Reading a minibinder's interface with a hydrolase

One histidine, in a loop of a hydrolase from Staphylococcaceae, hydrogen-bonds to two separate stretches of a 65-residue minibinder. That hydrolase is our target. No affinity has been measured here: every structure and outcome is a computed prediction.

The target sequence is MSPALGGWKGSSFLQKYEEDKERLLQEGKIEETAKLNYKTWIPRNRDAELINADVKQLVVDMQLKFLIKPEAKNSCEEIKNEDHILQLKNIRIPVLIINGEYDVEDFHDISEVMIKEIPYVKKITMPNTAHLANLESPKQFLNLISDFFLDNAN

The starting binder is MSLRELLRREGISVARPDPDDPGFAIDLSELLDPESPARAVVFLGSFGADPENEEIIREAIRRRH

The histidine is target His131, and its partners are binder Gly23 and Ser46. The binder's second strand also pairs with a target strand, while its loops and helices add side-chain packing. Each candidate makes one substitution in the working design, the best binder so far.

Binder Asp21, in a loop, rests against target Phe66. Would Asp21→Ser be an upgrade? No, it is a predicted downgrade. The candidate has no reliable bound pose, so we can only infer that the loop misses aspartate's size or charge.

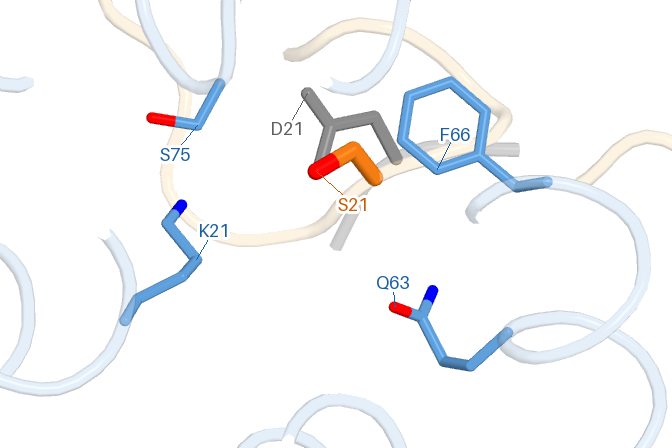
Asp21→Ser is shown with the old side chain gray, the new one orange, and target Lys21, Gln63 and Phe66 blue. Throughout, dashed lines are the polar contacts of just the one model drawn; the text counts only contacts that most of the models share.

Binder Asp27, also in a loop, grazes target His84. Does Asp27→Glu impair modelled binding? Yes, it does, and the pose becomes uncertain. Glutamate keeps the charge and adds one carbon; so faint a contact does not explain the loss.

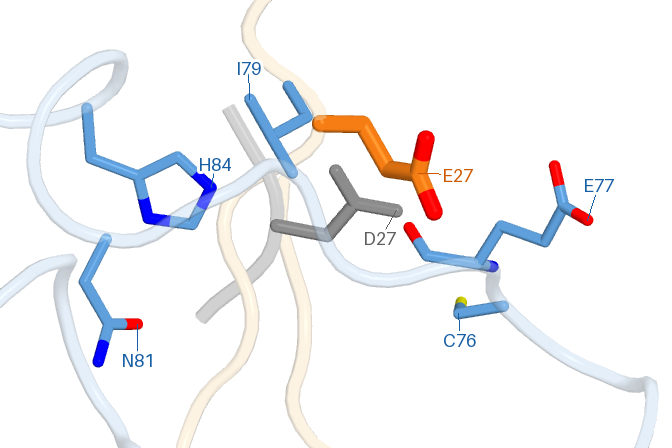
Asp27→Glu is shown near target Glu77, Asn81 and His84.

On the binder's second strand, Val42 packs against target Val95 and Met114, and its backbone hydrogen-bonds to target Leu96 and Ile98. Is it true that Val42→Glu leaves matters about equal? It is false; the candidate is predicted to bind far worse. No dependable pose emerges, probably because burying a charge among nonpolar side chains is costly.

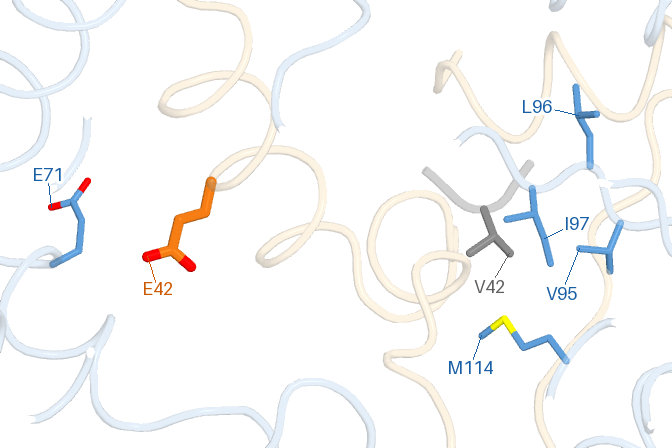
Val42→Glu is laid onto the earlier design's pose, beside target Val95, Ile97 and Met114.

Binder Ala40, on the same strand, makes backbone hydrogen bonds with target Pro94 and Leu96. Were the binder to carry Ala40→Leu, how would it fare? Likely worse than the working design. Its placement is unresolved, but leucine may be too bulky where the backbones draw together.

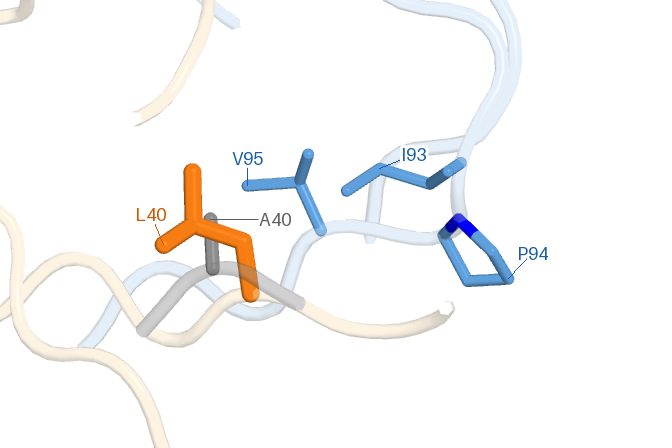
Ala40→Leu appears beside target Ile93, Pro94 and Val95.

Binder Ala25, in a loop, brushes target Pro3 and Ala4. Is it true that Ala25→Lys would boost predicted affinity? No, it stays about level. Lysine meets target Ser2 and Pro3 and forms a salt bridge with target Glu18, while binder Ser46 gains a hydrogen bond to target Asn134. Repulsion from nearby target Lys21 may cancel these gains.

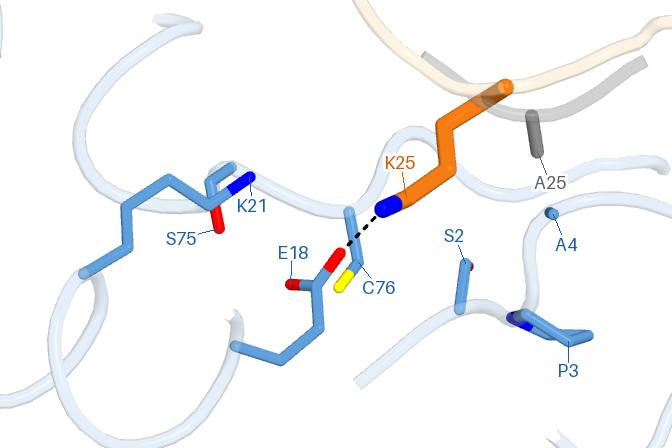
Ala25→Lys is shown with target Ser2, Pro3, Glu18 and Lys21.

Back on the second strand, binder Val41 leans on target Phe148. Suppose we take Val41→Ala: is that an upgrade? No, the prediction is a downgrade, with no trustworthy pose. Alanine probably gives up both nonpolar packing and valine's preference for strands.

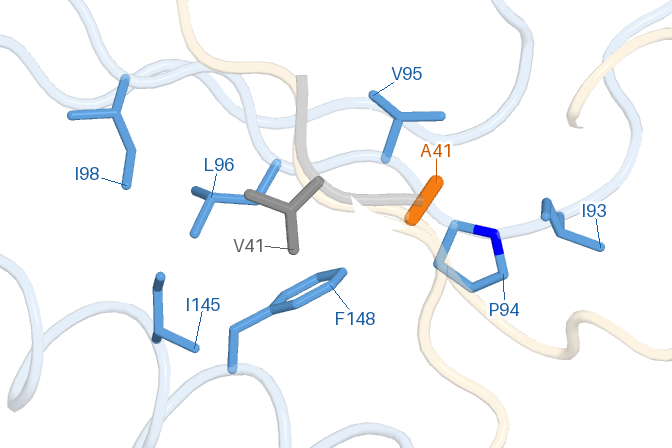
Val41→Ala appears among target Leu96, Ile145 and Phe148.

The binder's loop residue Ile26 nestles against target Leu5, Phe107 and Ile110 and pairs its backbone with target Ala4. Does Ile26→Met impair computed binding? Yes, and the binder cannot be placed with confidence. Both residues are hydrophobic, which suggests that isoleucine's branched shape fits better than a flexible chain.

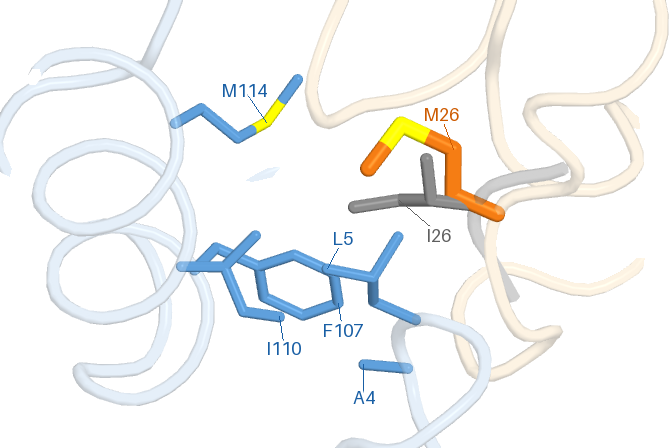
Ile26→Met is shown with target Leu5, Phe107 and Ile110.

Binder Gly23 makes one of the loop backbone hydrogen bonds to target His131. Would Gly23→Tyr leave predicted binding about equal? Yes, about equal. Tyrosine hydrogen-bonds instead to the backbone of target Ser2, and binder Phe24 settles against target His131. This looks like an even trade, and the starting binder remains the working design.

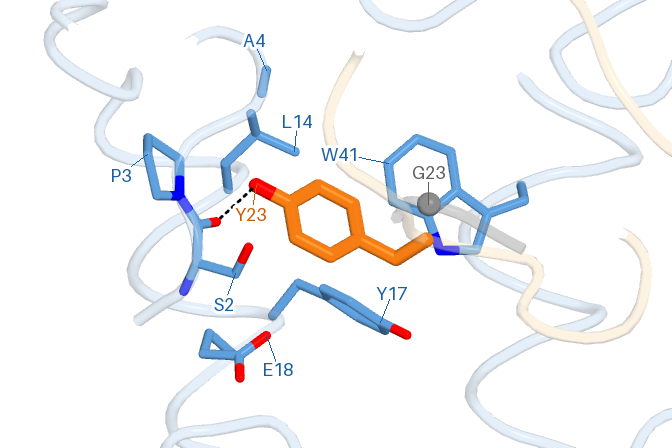
Gly23→Tyr appears near target Ser2, Tyr17 and Trp41.

Binder Asp50, in the loop before the second helix, lies against target Leu58. How would the binder fare with Asp50→Tyr? It is predicted to fare far better. Tyrosine spreads across target Leu58, Met62 and Leu135, a nonpolar patch that plausibly suits a ring more than a charge. Elsewhere, binder Asp21 gains a salt bridge to target Lys21. This candidate becomes the working design.

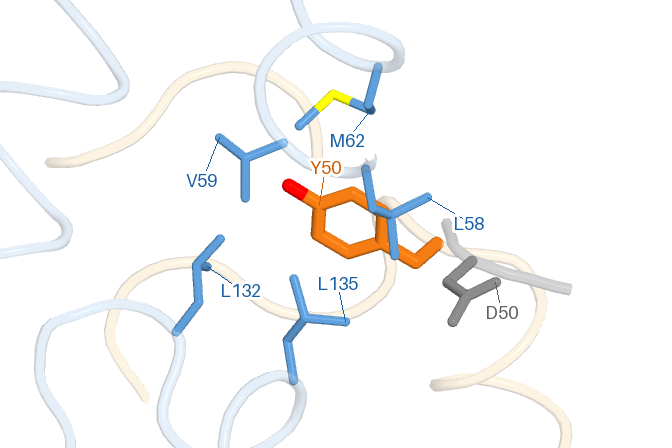
Asp50→Tyr is shown with target Leu58, Met62 and Leu135.

In this working design, the binder's strand residue Val42 only skims target Leu96 and Ile98. Would Val42→Ile boost computed affinity? No, it stays about level. Isoleucine restores backbone bonds to both, along with packing against target Val95 and Met114. Either branched hydrophobic residue seems to serve where glutamate does not, and valine stays.

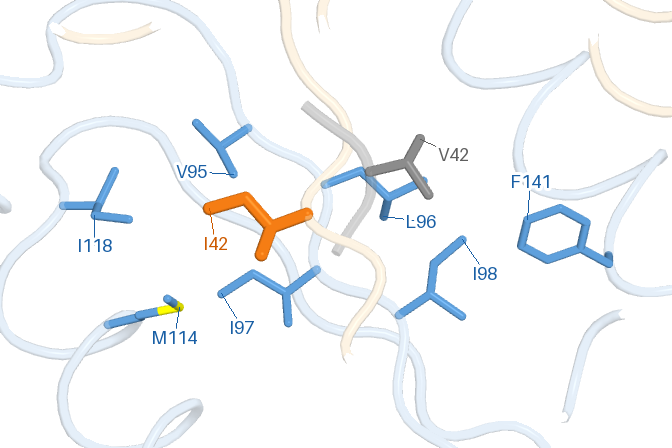
Val42→Ile appears with target Val95, Leu96, Ile98 and Met114.

On the binder's second helix, Glu59 touches target Leu142. Suppose the substitution is Glu59→Trp: would that be an upgrade? No, it is a large predicted downgrade, and no convincing pose remains. The big ring may crowd the helix against the target, or the helix may miss glutamate's charge.

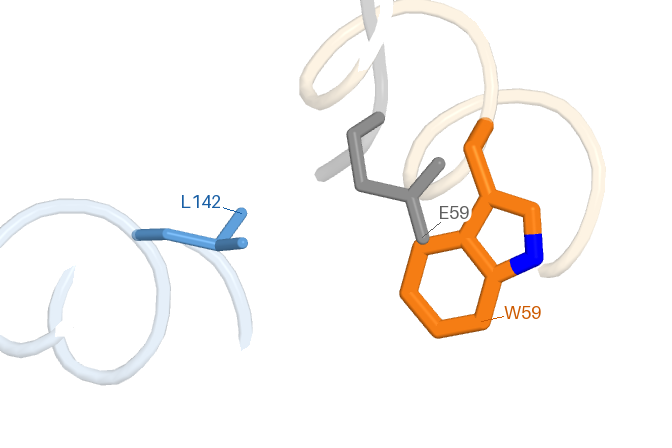
Glu59→Trp is laid onto the earlier design's pose, beside target Leu142.

Binder Pro17, in a loop, makes only glancing contact with target Phe107. Does Pro17→Ala impair modelled binding? No, it improves it. Alanine has no lasting target contact, but binder Val41, Phe43 and Leu44 gain packing against target Ile98, Ala133 and Met114, respectively. Removing proline's constraint may let the second strand seat better. Ala17 joins Tyr50 in the working design.

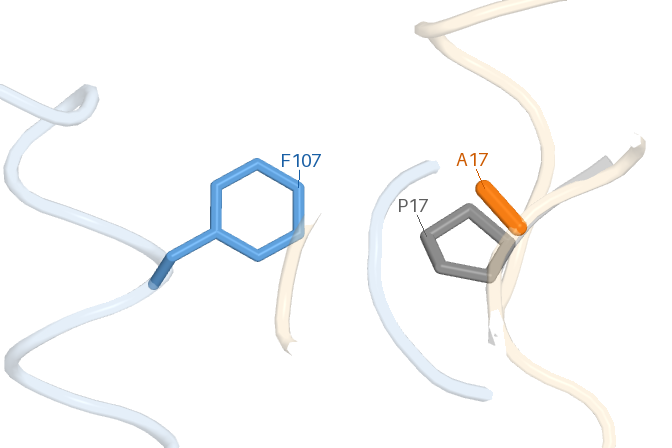
Pro17→Ala is shown near target Phe107.

Binder Tyr50 still covers target Leu58, Met62 and Leu135 from its loop. Is it fair to claim that Tyr50→Arg does about equally well? No, the candidate is predicted to bind far worse. Arginine touches target Leu135 and hydrogen-bonds to its backbone but leaves the rest of the patch. As with aspartate, a charged side chain seems a poor match here.

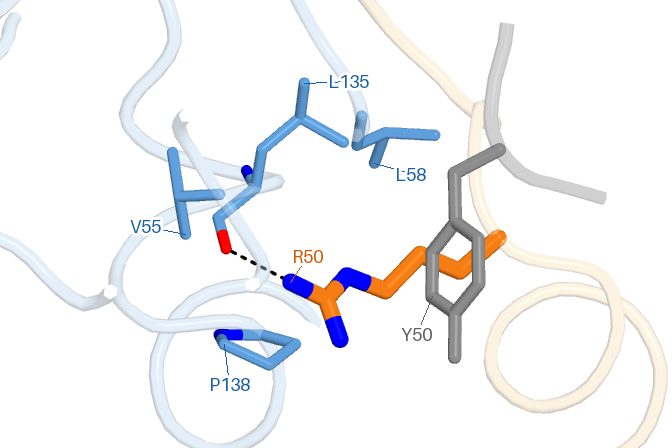
Tyr50→Arg is shown with the old binder laid onto the new pose, near target Leu58 and Leu135.

The binder's loop residue Leu32 sits against target His84, Gln87, Asn90 and Ile91. Were it changed by Leu32→Asn, how would the binder fare? Likely worse than the working design. Asparagine offers just a hydrogen bond to target Gln87, which apparently cannot replace leucine's broad packing, even among mostly polar neighbours.

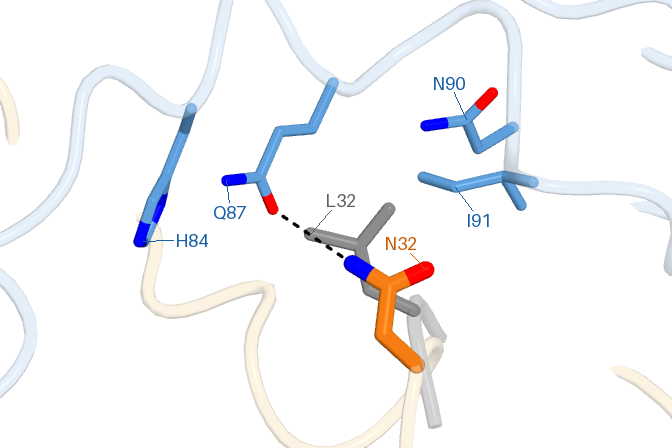
Leu32→Asn appears with target His84, Gln87, Asn90 and Ile91.

In the same loop, binder Ser29 scarcely reaches target His84. Is it true that Ser29→Gln would raise predicted affinity? No, it goes down. Glutamine reaches target Lys80, but binder Asp21 loses its salt bridge to target Lys21, and binder Pro22 leaves target Trp41. Other contacts form too, so the cause is unclear.

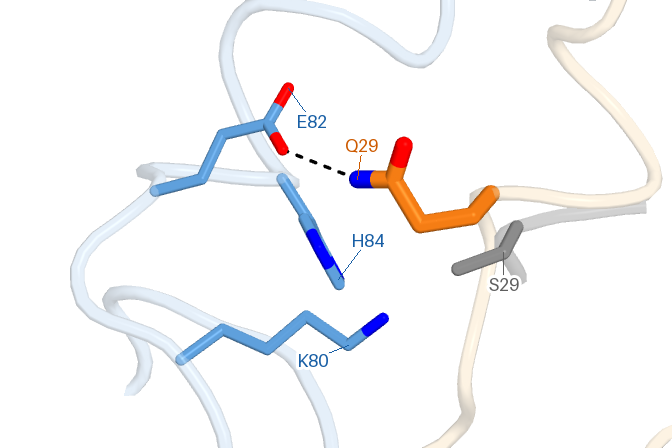
Ser29→Gln is shown beside target Lys80, Glu82 and His84.

Binder Gly48, in the loop after the second strand, has no persistent contact with the target. Would Gly48→Glu be an upgrade? No, it is a steep predicted downgrade. Glutamate finds no steady partner either, and binder Val41 and Phe43 lose their packing against target Ile98 and Ala133. The loop may need a backbone shape that glycine adopts most easily.

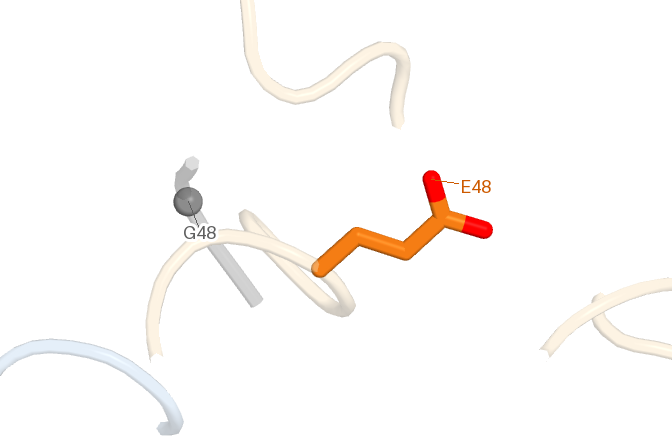
Gly48→Glu is shown with the old binder laid onto the new pose and no target residue close enough to draw.

Binder Leu28, in a loop, presses against target Leu5 and His84, with a backbone hydrogen bond to the latter. Does Leu28→Val impair computed binding? Yes, it does. Valine keeps only the packing against target His84, and binder Leu32 loses touch with that histidine. The shorter side chain probably lacks the reach to anchor the loop.

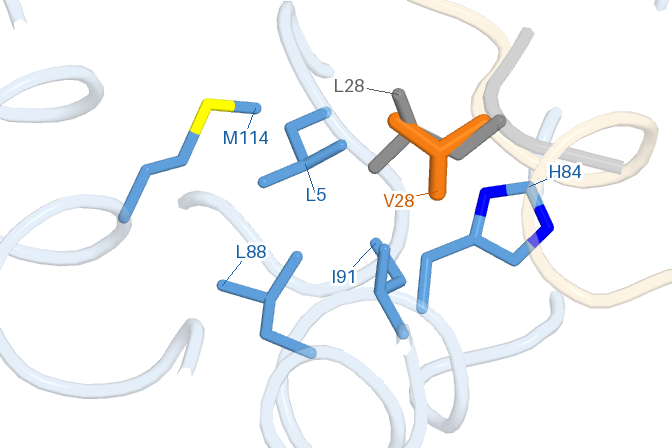
Leu28→Val appears among target Leu5, His84 and Leu88.

Arg16, on the binder's first strand, makes no consistent target contact. Would Arg16→Trp leave things about equal? No, the candidate is predicted to bind better, and it becomes the working design. Tryptophan has no steady target contact either, but binder Ala17 now meets target Phe107 and hydrogen-bonds through its backbone to target His131, while binder Pro19 reaches target Tyr17. Some other loop contacts disappear, so the benefit may come from reshaping that loop.

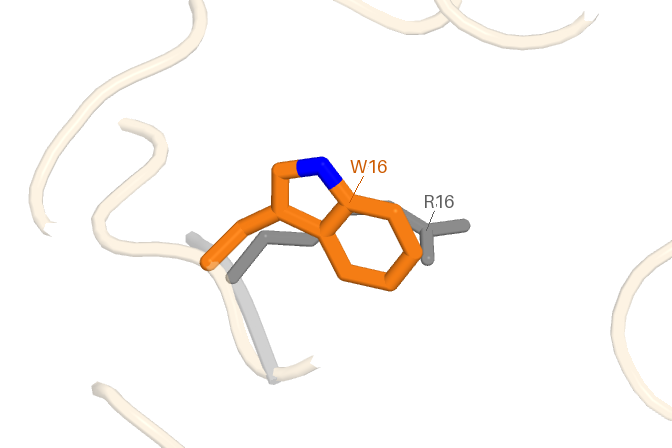
Arg16→Trp is shown with no target residue close enough to draw.

The best design overall carries Arg16→Trp + Pro17→Ala + Asp50→Tyr. It has a confidently modelled interface and is predicted to bind far better than the starting binder.

Its sequence is MSLRELLRREGISVAWADPDDPGFAIDLSELLDPESPARAVVFLGSFGAYPENEEIIREAIRRRH

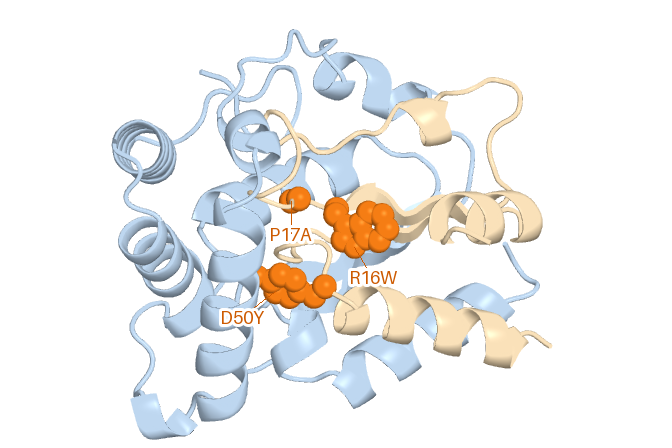
The whole final complex shows the target pale blue, the binder pale orange, and binder Trp16, Ala17 and Tyr50 as orange spheres.

What, then, does this target want? The predictions favor a binder strand paired with target Pro94, Leu96 and Ile98, carrying a small alanine at 40, valine at 41, and valine or isoleucine at 42. They favor the hydrophobic loop anchors Ile26, Leu28 and Leu32 on the binder, and tyrosine at 50 beside target Met62; in the final model that tyrosine also hydrogen-bonds to target Gln63. Binder Trp16 and Ala17 seem to help indirectly, and binder Asp21, Asp27, Ser29 and Gly48 each outperform the replacement tried.

The predictions weigh most heavily against charge at binder positions 42 and 50, glutamate at 48 and tryptophan at 59. They also discourage shortening the anchors or trading their packing for a hydrogen bond.